User: Which part of the DNA-binding protein from Geobacteraceae does this nanobody cover, and what is that surface like? These are the starting sequences, each numbered sequentially along its own chain.
Target: MKPETVEWVDKADADLDTAKREVAIVESPNYDAVCFHSQQCAEKYLKAVMVEDGLRVPRIHDLEALLNLLTSQHPELQKVIHLARILSAMAVEVRYPGMTADEDDAEESVRAAVAIREVVRVVFGC
Starting nanobody: QVQLQESGGGLVQAGGSLRLSCAASGSTSTVFAMGWYRQAPGKQREFVAISYEEILAYAGSVKGRFTISRDNAKNTVYLQMNSLEPEDTAVYYCNVNDLYAEYWGQGTQVTVSA

In silico complex, binder last:
Amino acid sequence: MKPETVEWVDKADADLDTAKREVAIVESPNYDAVCFHSQQCAEKYLKAVMVEDGLRVPRIHDLEALLNLLTSQHPELQKVIHLARILSAMAVEVRYPGMTADEDDAEESVRAAVAIREVVRVVFGC
Amino acid sequence: QVQLQESGGGLVQAGGSLRLSCAASGSTSTVFAMGWYRQAPGKQREFVAISYEEILAYAGSVKGRFTISRDNAKNTVYLQMNSLEPEDTAVYYCNVNDLYAEYWGQGTQVTVSA
Repeated sequence: MKPETVEWVDKADADLDTAKREVAIVESPNYDAVCFHSQQCAEKYLKAVMVEDGLRVPRIHDLEALLNLLTSQHPELQKVIHLARILSAMAVEVRYPGMTADEDDAEESVRAAVAIREVVRVVFGC
Repeated sequence: QVQLQESGGGLVQAGGSLRLSCAASGSTSTVFAMGWYRQAPGKQREFVAISYEEILAYAGSVKGRFTISRDNAKNTVYLQMNSLEPEDTAVYYCNVNDLYAEYWGQGTQVTVSA
């Protein structure tokens, strides 16, 4: 992997670590933050693929939009489009008052982020 | 914390088969993903196979020869390795993800002799 790609992966892993620590909190976990950081992990992994391919990194946060830019070169990423769609939707919804993630939403978000990371690791071969 | 117990490695002649297993115990959450990586002497660790729910993925070098499977009741992942080649010689590492962390096994040696 290129040095810049490693930097994106390191930041993505830091987001997932934050999400996993927060979801493990016993008293008053912030499930909105779990969903946010899970989405950020996935976004940064997809942008890491773009960097490794020598592509320009767009200012896009929608994971399905990012995947649509990558799947012709990396058809294995088709496997996670449905998870990316769900994860993007959760991260947007928790930004607003009256929309609060519960424990199941947070767990789903972590699972989706792990799935996307694992498929990107297949793309990188590591 | 989660503990990983790997088994099934050893010495085999080219063309032979081995079956690796890795049991995860002590997880307080659902194990999402279980898989295998390998590292040959003097080389970087490389992806071999992953099982995430219904999604199975393989490295190109092992497709058609290796099969990953899991028993969710036992939190155990298997790697059936057929048609082994000397190039498959490596330490094989179990990789597991649950809600809280990513875990790595201690590794099991697979040696394929010509």

Expert: It covers a mostly helical face of the target. Nonpolar residues such as Val23, Ala24, Leu83, Val110, Val114, Ala115 and Val122 lie among charged ones: Lys20, Lys79, Arg111 and Arg117, with Glu107 and Glu118 close by. The binder meets this face with its three CDR loops and a few framework residues. Structures and outcomes alike are computed here; none is measured.

User: Round one changes three binder residues: threonine in place of Ile55, threonine in place of Ala57 and arginine in place of Tyr100. Ile55 packs on the target's Lys79, Ala57 only grazes Lys79 and Val122, and Tyr100 lies against Val23 and Ala24. What happens?

Expert: Computed binding goes down, so the starting design stays the current lead. Thr55 hardly reaches Lys79, and Arg100 keeps Ala24 but loses Val23, while Thr57 gains packing on Val122. Hydrogen bonds from Tyr52 and Leu56 also disappear. Swapping nonpolar surface for polar or charged groups may contribute, but the three mutations can't be separated.

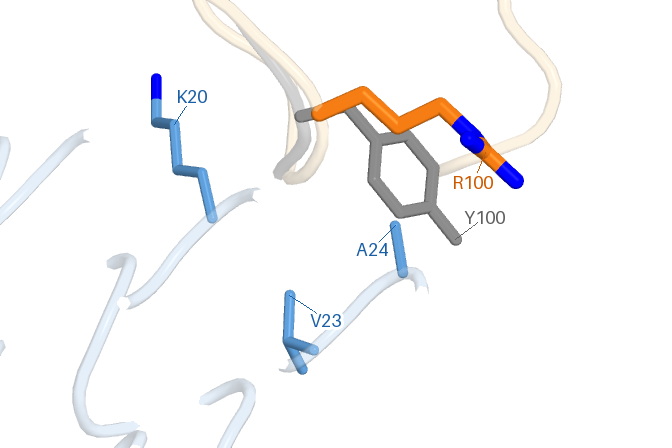
Arginine (orange) in place of the binder's Tyr100 (gray), beside the target's Lys20, Val23 and Ala24 (blue). Here and below, any dashes link polar atoms that lie close in one sampled model; the discussion ignores those that don't recur across predictions.

User: Next, glutamate in place of Tyr52. That tyrosine packs on the target's Ala115, and its side chain hydrogen-bonds to the backbone of Arg111.

Expert: Computed binding stays about level, and the mutation is not carried forward. Glu52 still packs on Ala115 but loses the hydrogen bond. The retained packing perhaps makes up for much of that loss.

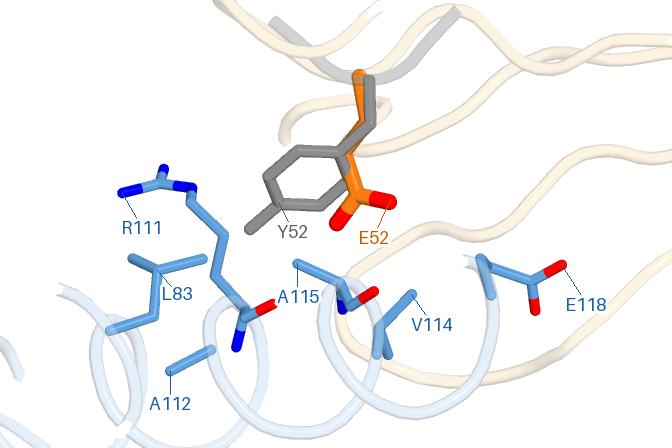
Glutamate in place of the binder's Tyr52, with the target's Leu83, Arg111, Ala112, Val114, Ala115 and Glu118.

User: What about asparagine in place of Ile55, this time alone? The isoleucine is the one packed on Lys79.

Expert: This mutation is predicted to weaken binding, and the current lead is unchanged. The model doesn't place Asn55 reliably, so its new contacts can't be read. One likely factor is polarity: asparagine offers less nonpolar surface to lie along the carbon chain of Lys79.

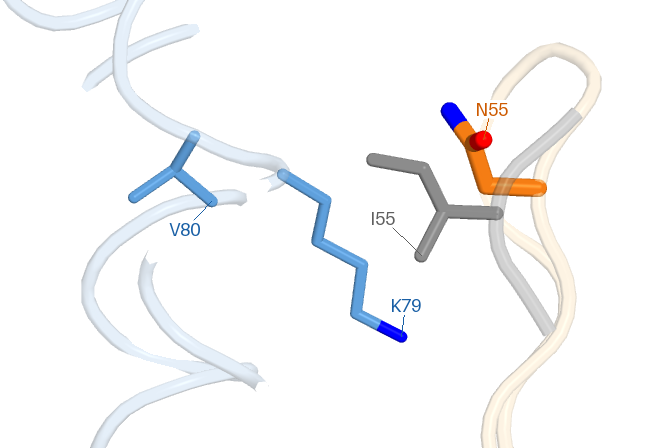
Asparagine in place of the binder's Ile55, near the target's Lys79 and Val80.

User: Round four alters CDR3 in three places: serine in place of Asp98, asparagine in place of Tyr100 and proline in place of Ala101. Asp98 and Ala101 each make a backbone hydrogen bond to the target's Lys20, and Tyr100 packs on Val23 and Ala24.

Expert: Computed binding goes down by a large margin, and the lead stands. No trustworthy position emerges for the altered residues. Proline lacks the backbone N–H that other residues have, and asparagine gives up an aromatic ring; either could matter, but the round doesn't say which mutation does the damage.

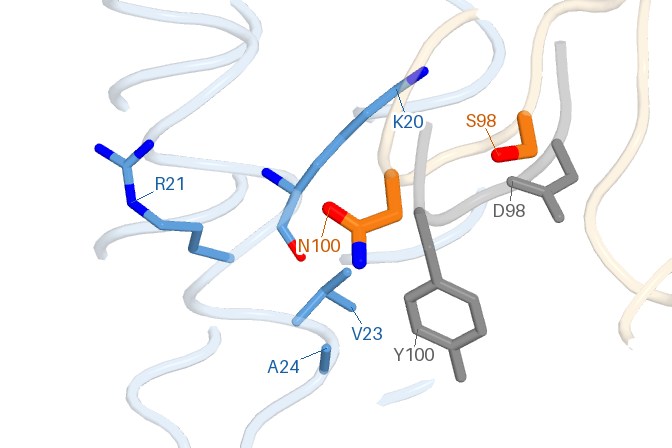
Asparagine in place of Tyr100 and serine in place of Asp98, laid onto the earlier design's pose, with the target's Lys20, Arg21, Val23 and Ala24.

User: Now arginine in place of Asn97. The asparagine hydrogen-bonds to the target's Lys20 and Arg117 and packs on Val114.

Expert: A steep drop in computed binding follows, so Asn97 stays. The new side chain has no dependable modelled position. A plausible reason is charge: arginine brings a positive group towards two target residues that are already positive.

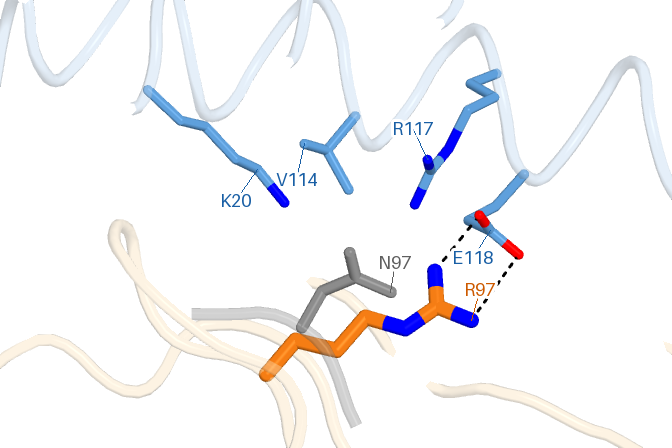
Arginine in place of the binder's Asn97, near the target's Lys20, Val114, Arg117 and Glu118.

User: Does Tyr100 need its ring? Consider alanine there as the only mutation, remembering that the tyrosine packs on Val23 and Ala24.

Expert: The change is predicted to weaken binding greatly, and the current lead keeps its tyrosine. The pose around Ala100 is uncertain, but alanine is far smaller, so it probably leaves much of the surface at Val23 and Ala24 uncovered.

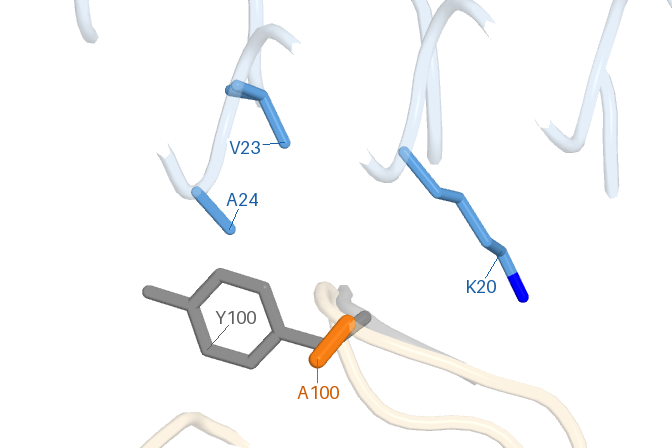
Alanine in place of the binder's Tyr100, beside the target's Lys20, Val23 and Ala24.

User: Next door, take aspartate in place of Ala101, whose backbone hydrogen-bonds to Lys20. Could a negative charge near that lysine matter?

Expert: Computed binding falls sharply, and the mutation is dropped. Attraction between opposite charges would suggest the reverse, and the model gives no reliable position for Asp101. The contacts leave this result unexplained.

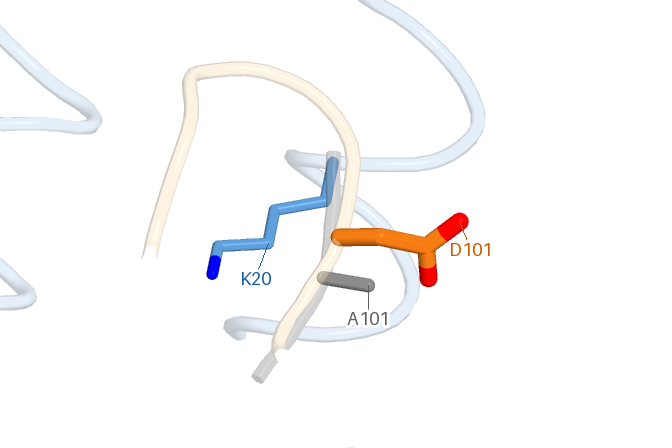
Aspartate in place of the binder's Ala101, near the target's Lys20.

User: Moving to CDR1, glycine replaces Phe32, which packs on the target's Arg111 and Val114.

Expert: That is predicted to weaken binding by a wide margin, leaving the lead as it was. Glycine has no side chain, so the ring's packing on Arg111 and Val114 cannot be replaced from this position. That is the likely reason, though the resulting pose is unclear.

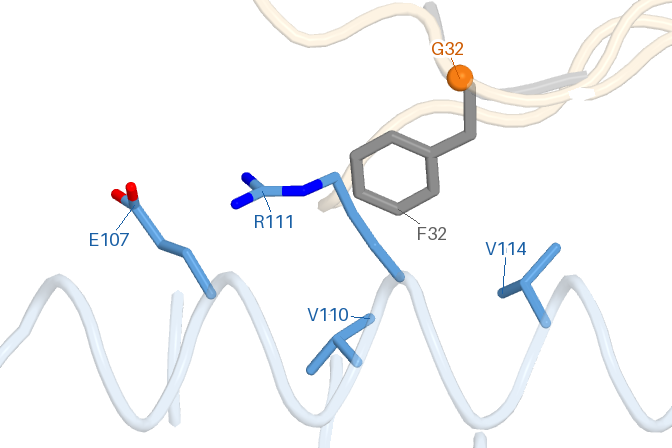
Glycine in place of the binder's Phe32, with the target's Glu107, Val110, Arg111 and Val114.

User: Beside it, Ala33 has no steady contact with the target. What does leucine in its place do?

Expert: Computed binding goes up, and the nanobody with Leu33 becomes the current lead. Leu33 packs on Val114, Ala115 and Glu118. The gain comes despite losing hydrogen bonds from Tyr52, Asp98 and Ala101, so the added nonpolar contact probably outweighs them.

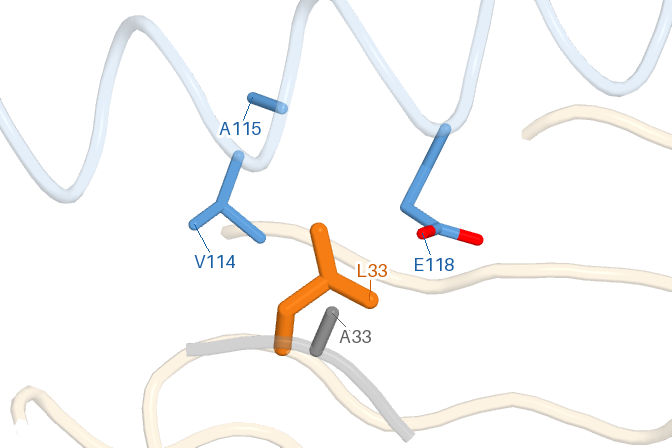
Leucine in place of the binder's Ala33, against the target's Val114, Ala115 and Glu118.

User: With Leu33 in place, glycine in place of Phe32 comes up again. The phenylalanine still packs on Arg111 and Val114. Does the new neighbour change the answer?

Expert: No. Computed binding again drops heavily, and Phe32 remains in the lead. The pose is again too uncertain to read, but Leu33 evidently doesn't compensate for the missing ring in the prediction.

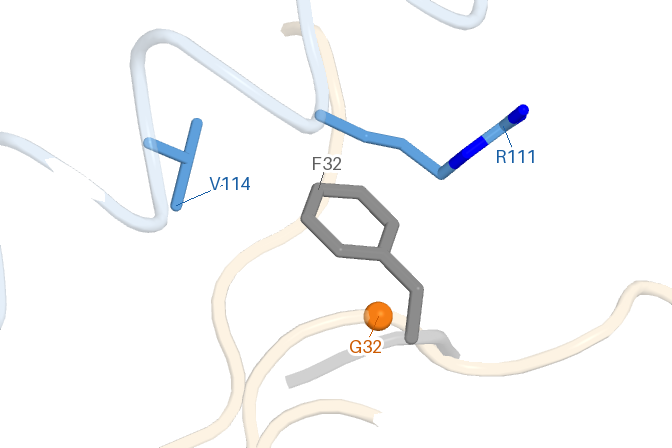
Glycine in place of Phe32 on the design with Leu33, laid onto the earlier pose, with the target's Arg111 and Val114.

User: This round combines three mutations: isoleucine in place of Leu56, valine in place of Ala57 and valine in place of Leu99. Leu56 makes a backbone hydrogen bond to Lys79, Ala57 only skims Val122, and Leu99 packs on Glu107 and Val110.

Expert: Together they are predicted to strengthen binding, and all three join the current lead. Ile56 and Val99 keep the contacts of the residues they replace, while Val57 now packs on Val122. Contacts by Leu33 with Val114, and by Asn97 and Glu102 with Arg117, are lost. The extra nonpolar contact at Val57 may help, but the gain belongs to the set.

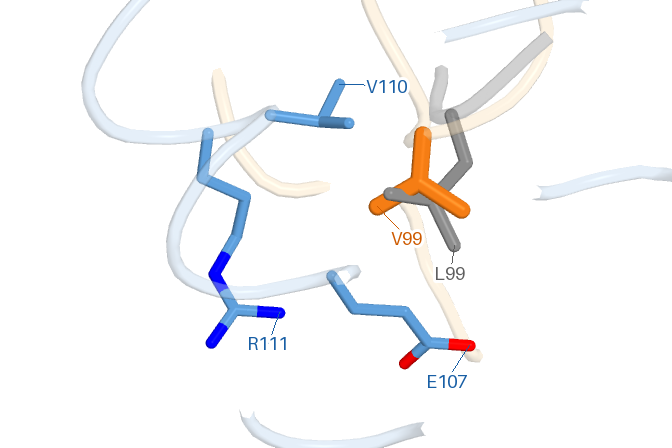
Valine in place of the binder's Leu99, beside the target's Glu107, Val110 and Arg111.

User: On that lead, what of glutamate in place of Phe32, tryptophan in place of Ile56 and valine in place of Tyr100? Phe32 covers Arg111 and Val114, Ile56 holds its backbone hydrogen bond to Lys79, and Tyr100 rests on Val23 and Ala24.

Expert: Computed binding goes far down, and none is kept. No clear contacts can be assigned to the three new residues. Two aromatic rings are lost at once, which may be part of the cause, but the share of each mutation is unknown.

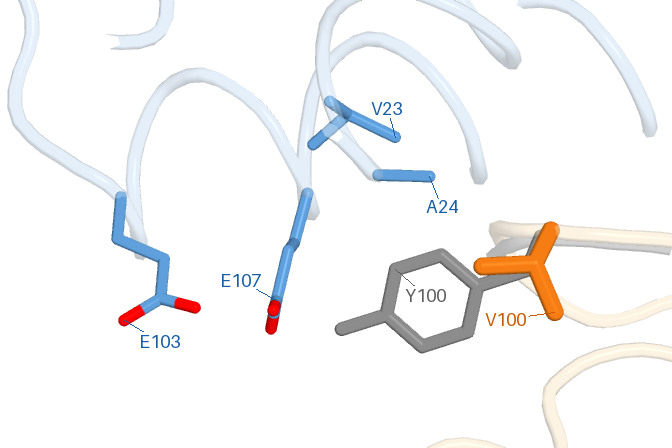
Valine in place of the binder's Tyr100, laid onto the earlier design's pose, with the target's Val23, Ala24, Glu103 and Glu107.

User: Ile55 now packs on Lys79, His82 and Leu83. Would tyrosine in its place hold that patch?

Expert: Only in part, and the mutation is predicted to weaken binding severely; the lead keeps Ile55. Tyr55 packs on His82 alone, and Tyr52 loses its packing on Arg111. Glu102 gains salt bridges with Arg117 and Arg121, yet they don't rescue the prediction. Tyrosine's larger, more polar side chain probably suits this spot less well.

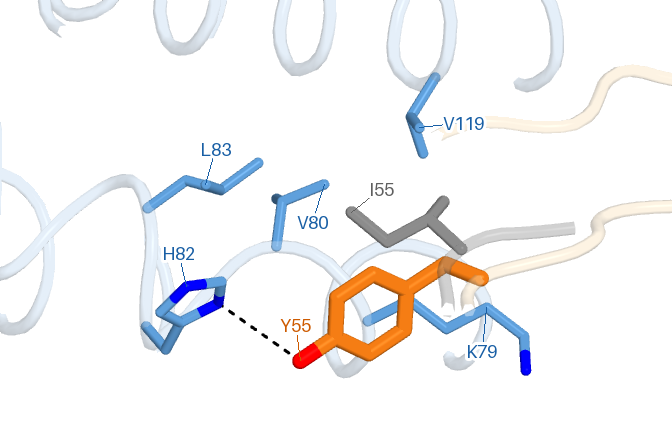
Tyrosine in place of the binder's Ile55, near the target's Lys79, Val80, His82, Leu83 and Val119.

User: Three more together: asparagine in place of Thr30, phenylalanine in place of Tyr58 and glycine in place of Asn97. Thr30 has no steady target contact, Tyr58 only brushes Val122, and Asn97 packs on Val114.

Expert: Computed binding goes down, so the lead carries on unaltered. Asn30 and Phe58 behave much like their predecessors, whereas Gly97 has no steady contact. Leu33 also loses Ala115, while Glu102 gains a salt bridge with Arg117. Glycine's missing side chain may contribute, though the mutations aren't tested apart.

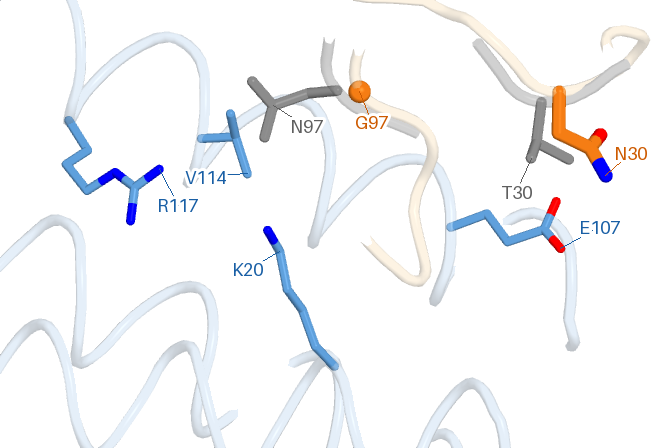
Glycine in place of Asn97 and asparagine in place of Thr30, with the target's Lys20, Glu107, Val114 and Arg117.

User: Now aspartate in place of Phe32, leucine in place of Ile55 and proline in place of Ile56. The old residues pack on Arg111 and Val114, pack on Lys79, His82 and Leu83, and hydrogen-bond to Lys79 through the backbone, respectively.

Expert: The combination is predicted to weaken binding drastically, and the lead holds. The new residues can't be placed with confidence. Exchanging a ring for a small charged group at position 32 is one possible cause, but proline or leucine could also contribute.

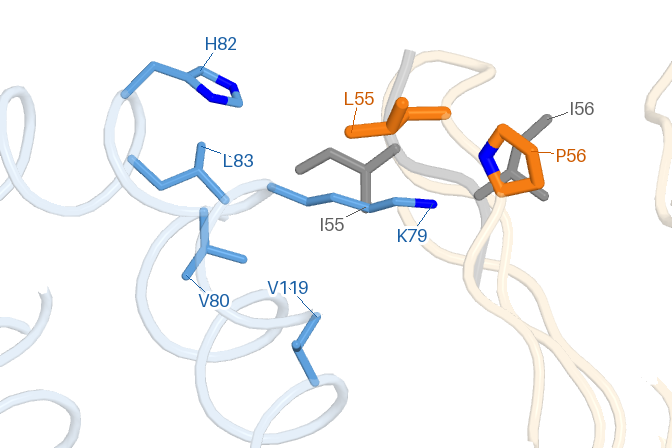
Leucine in place of Ile55 and proline in place of Ile56, near the target's Lys79, Val80, His82, Leu83 and Val119.

User: And tyrosine in place of Phe32, leucine in place of Ile50 and histidine in place of Tyr52? Phe32 packs on Arg111 and Val114, Ile50 on Glu118, and Tyr52 on Leu83, Arg111 and Ala115.

Expert: Computed binding drops a long way, and the lead is retained. Tyr32 packs on and hydrogen-bonds to Arg111 but loses Val114; His52 loses Leu83; Leu50 still packs on Glu118, and Leu33 regains Val114. Lost nonpolar contact may outweigh the new hydrogen bond, but no single mutation can be blamed.

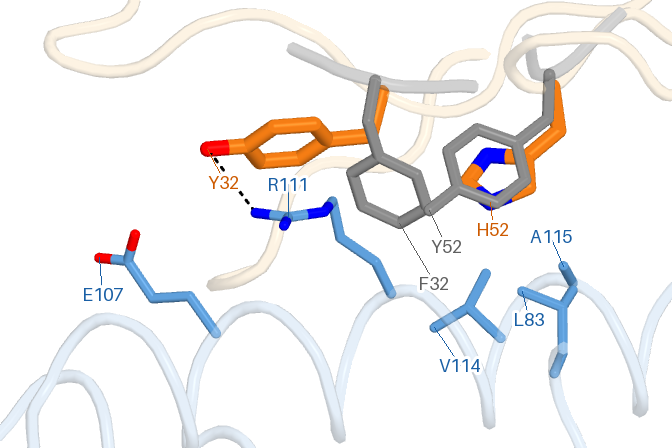
Histidine in place of Tyr52 and tyrosine in place of Phe32, with the target's Leu83, Glu107, Arg111, Val114 and Ala115.

User: Which design stands as the overall best?

Expert: The one carrying Leu33, Ile56, Val57 and Val99. Its computed binding is far better than the starting design's, with moderate confidence in the modelled interface.
Best design: QVQLQESGGGLVQAGGSLRLSCAASGSTSTVFLMGWYRQAPGKQREFVAISYEEIIVYAGSVKGRFTISRDNAKNTVYLQMNSLEPEDTAVYYCNVNDVYAEYWGQGTQVTVSA

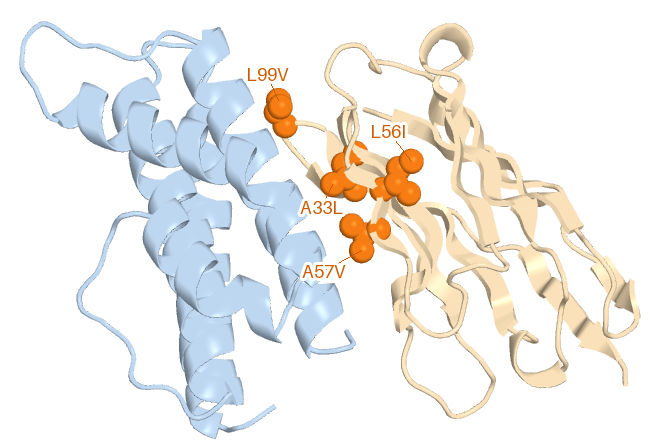
The whole final complex, with the target in pale blue, the binder in pale orange and the side chains that differ from the start as orange spheres.

User: So what does this target want from a binder?

Expert: The predictions favor nonpolar and aromatic side chains set over its helices. At position 32, they favor phenylalanine over Arg111 and Val114; glycine fails there twice on its own. Tyr100 should keep its ring over Val23 and Ala24, since alanine alone costs a great deal. Leucine at 33 is the clearest single gain, filling space by Ala115 and Glu118.

At 55, isoleucine suits Lys79, His82 and Leu83 better than asparagine or tyrosine. Valine at 57 and 99 and isoleucine at 56 are favored as a set, without separate proof. Position 52 looks more tolerant, as glutamate alone changes little.

Near Lys20 and Arg117, the predictions favor keeping Asn97 and avoiding arginine there. Ala101 is also best left alone: aspartate is costly, for reasons the contacts don't show. Proline at 56 or 101 appears only in combinations that fare badly, so it calls for caution rather than a firm rule.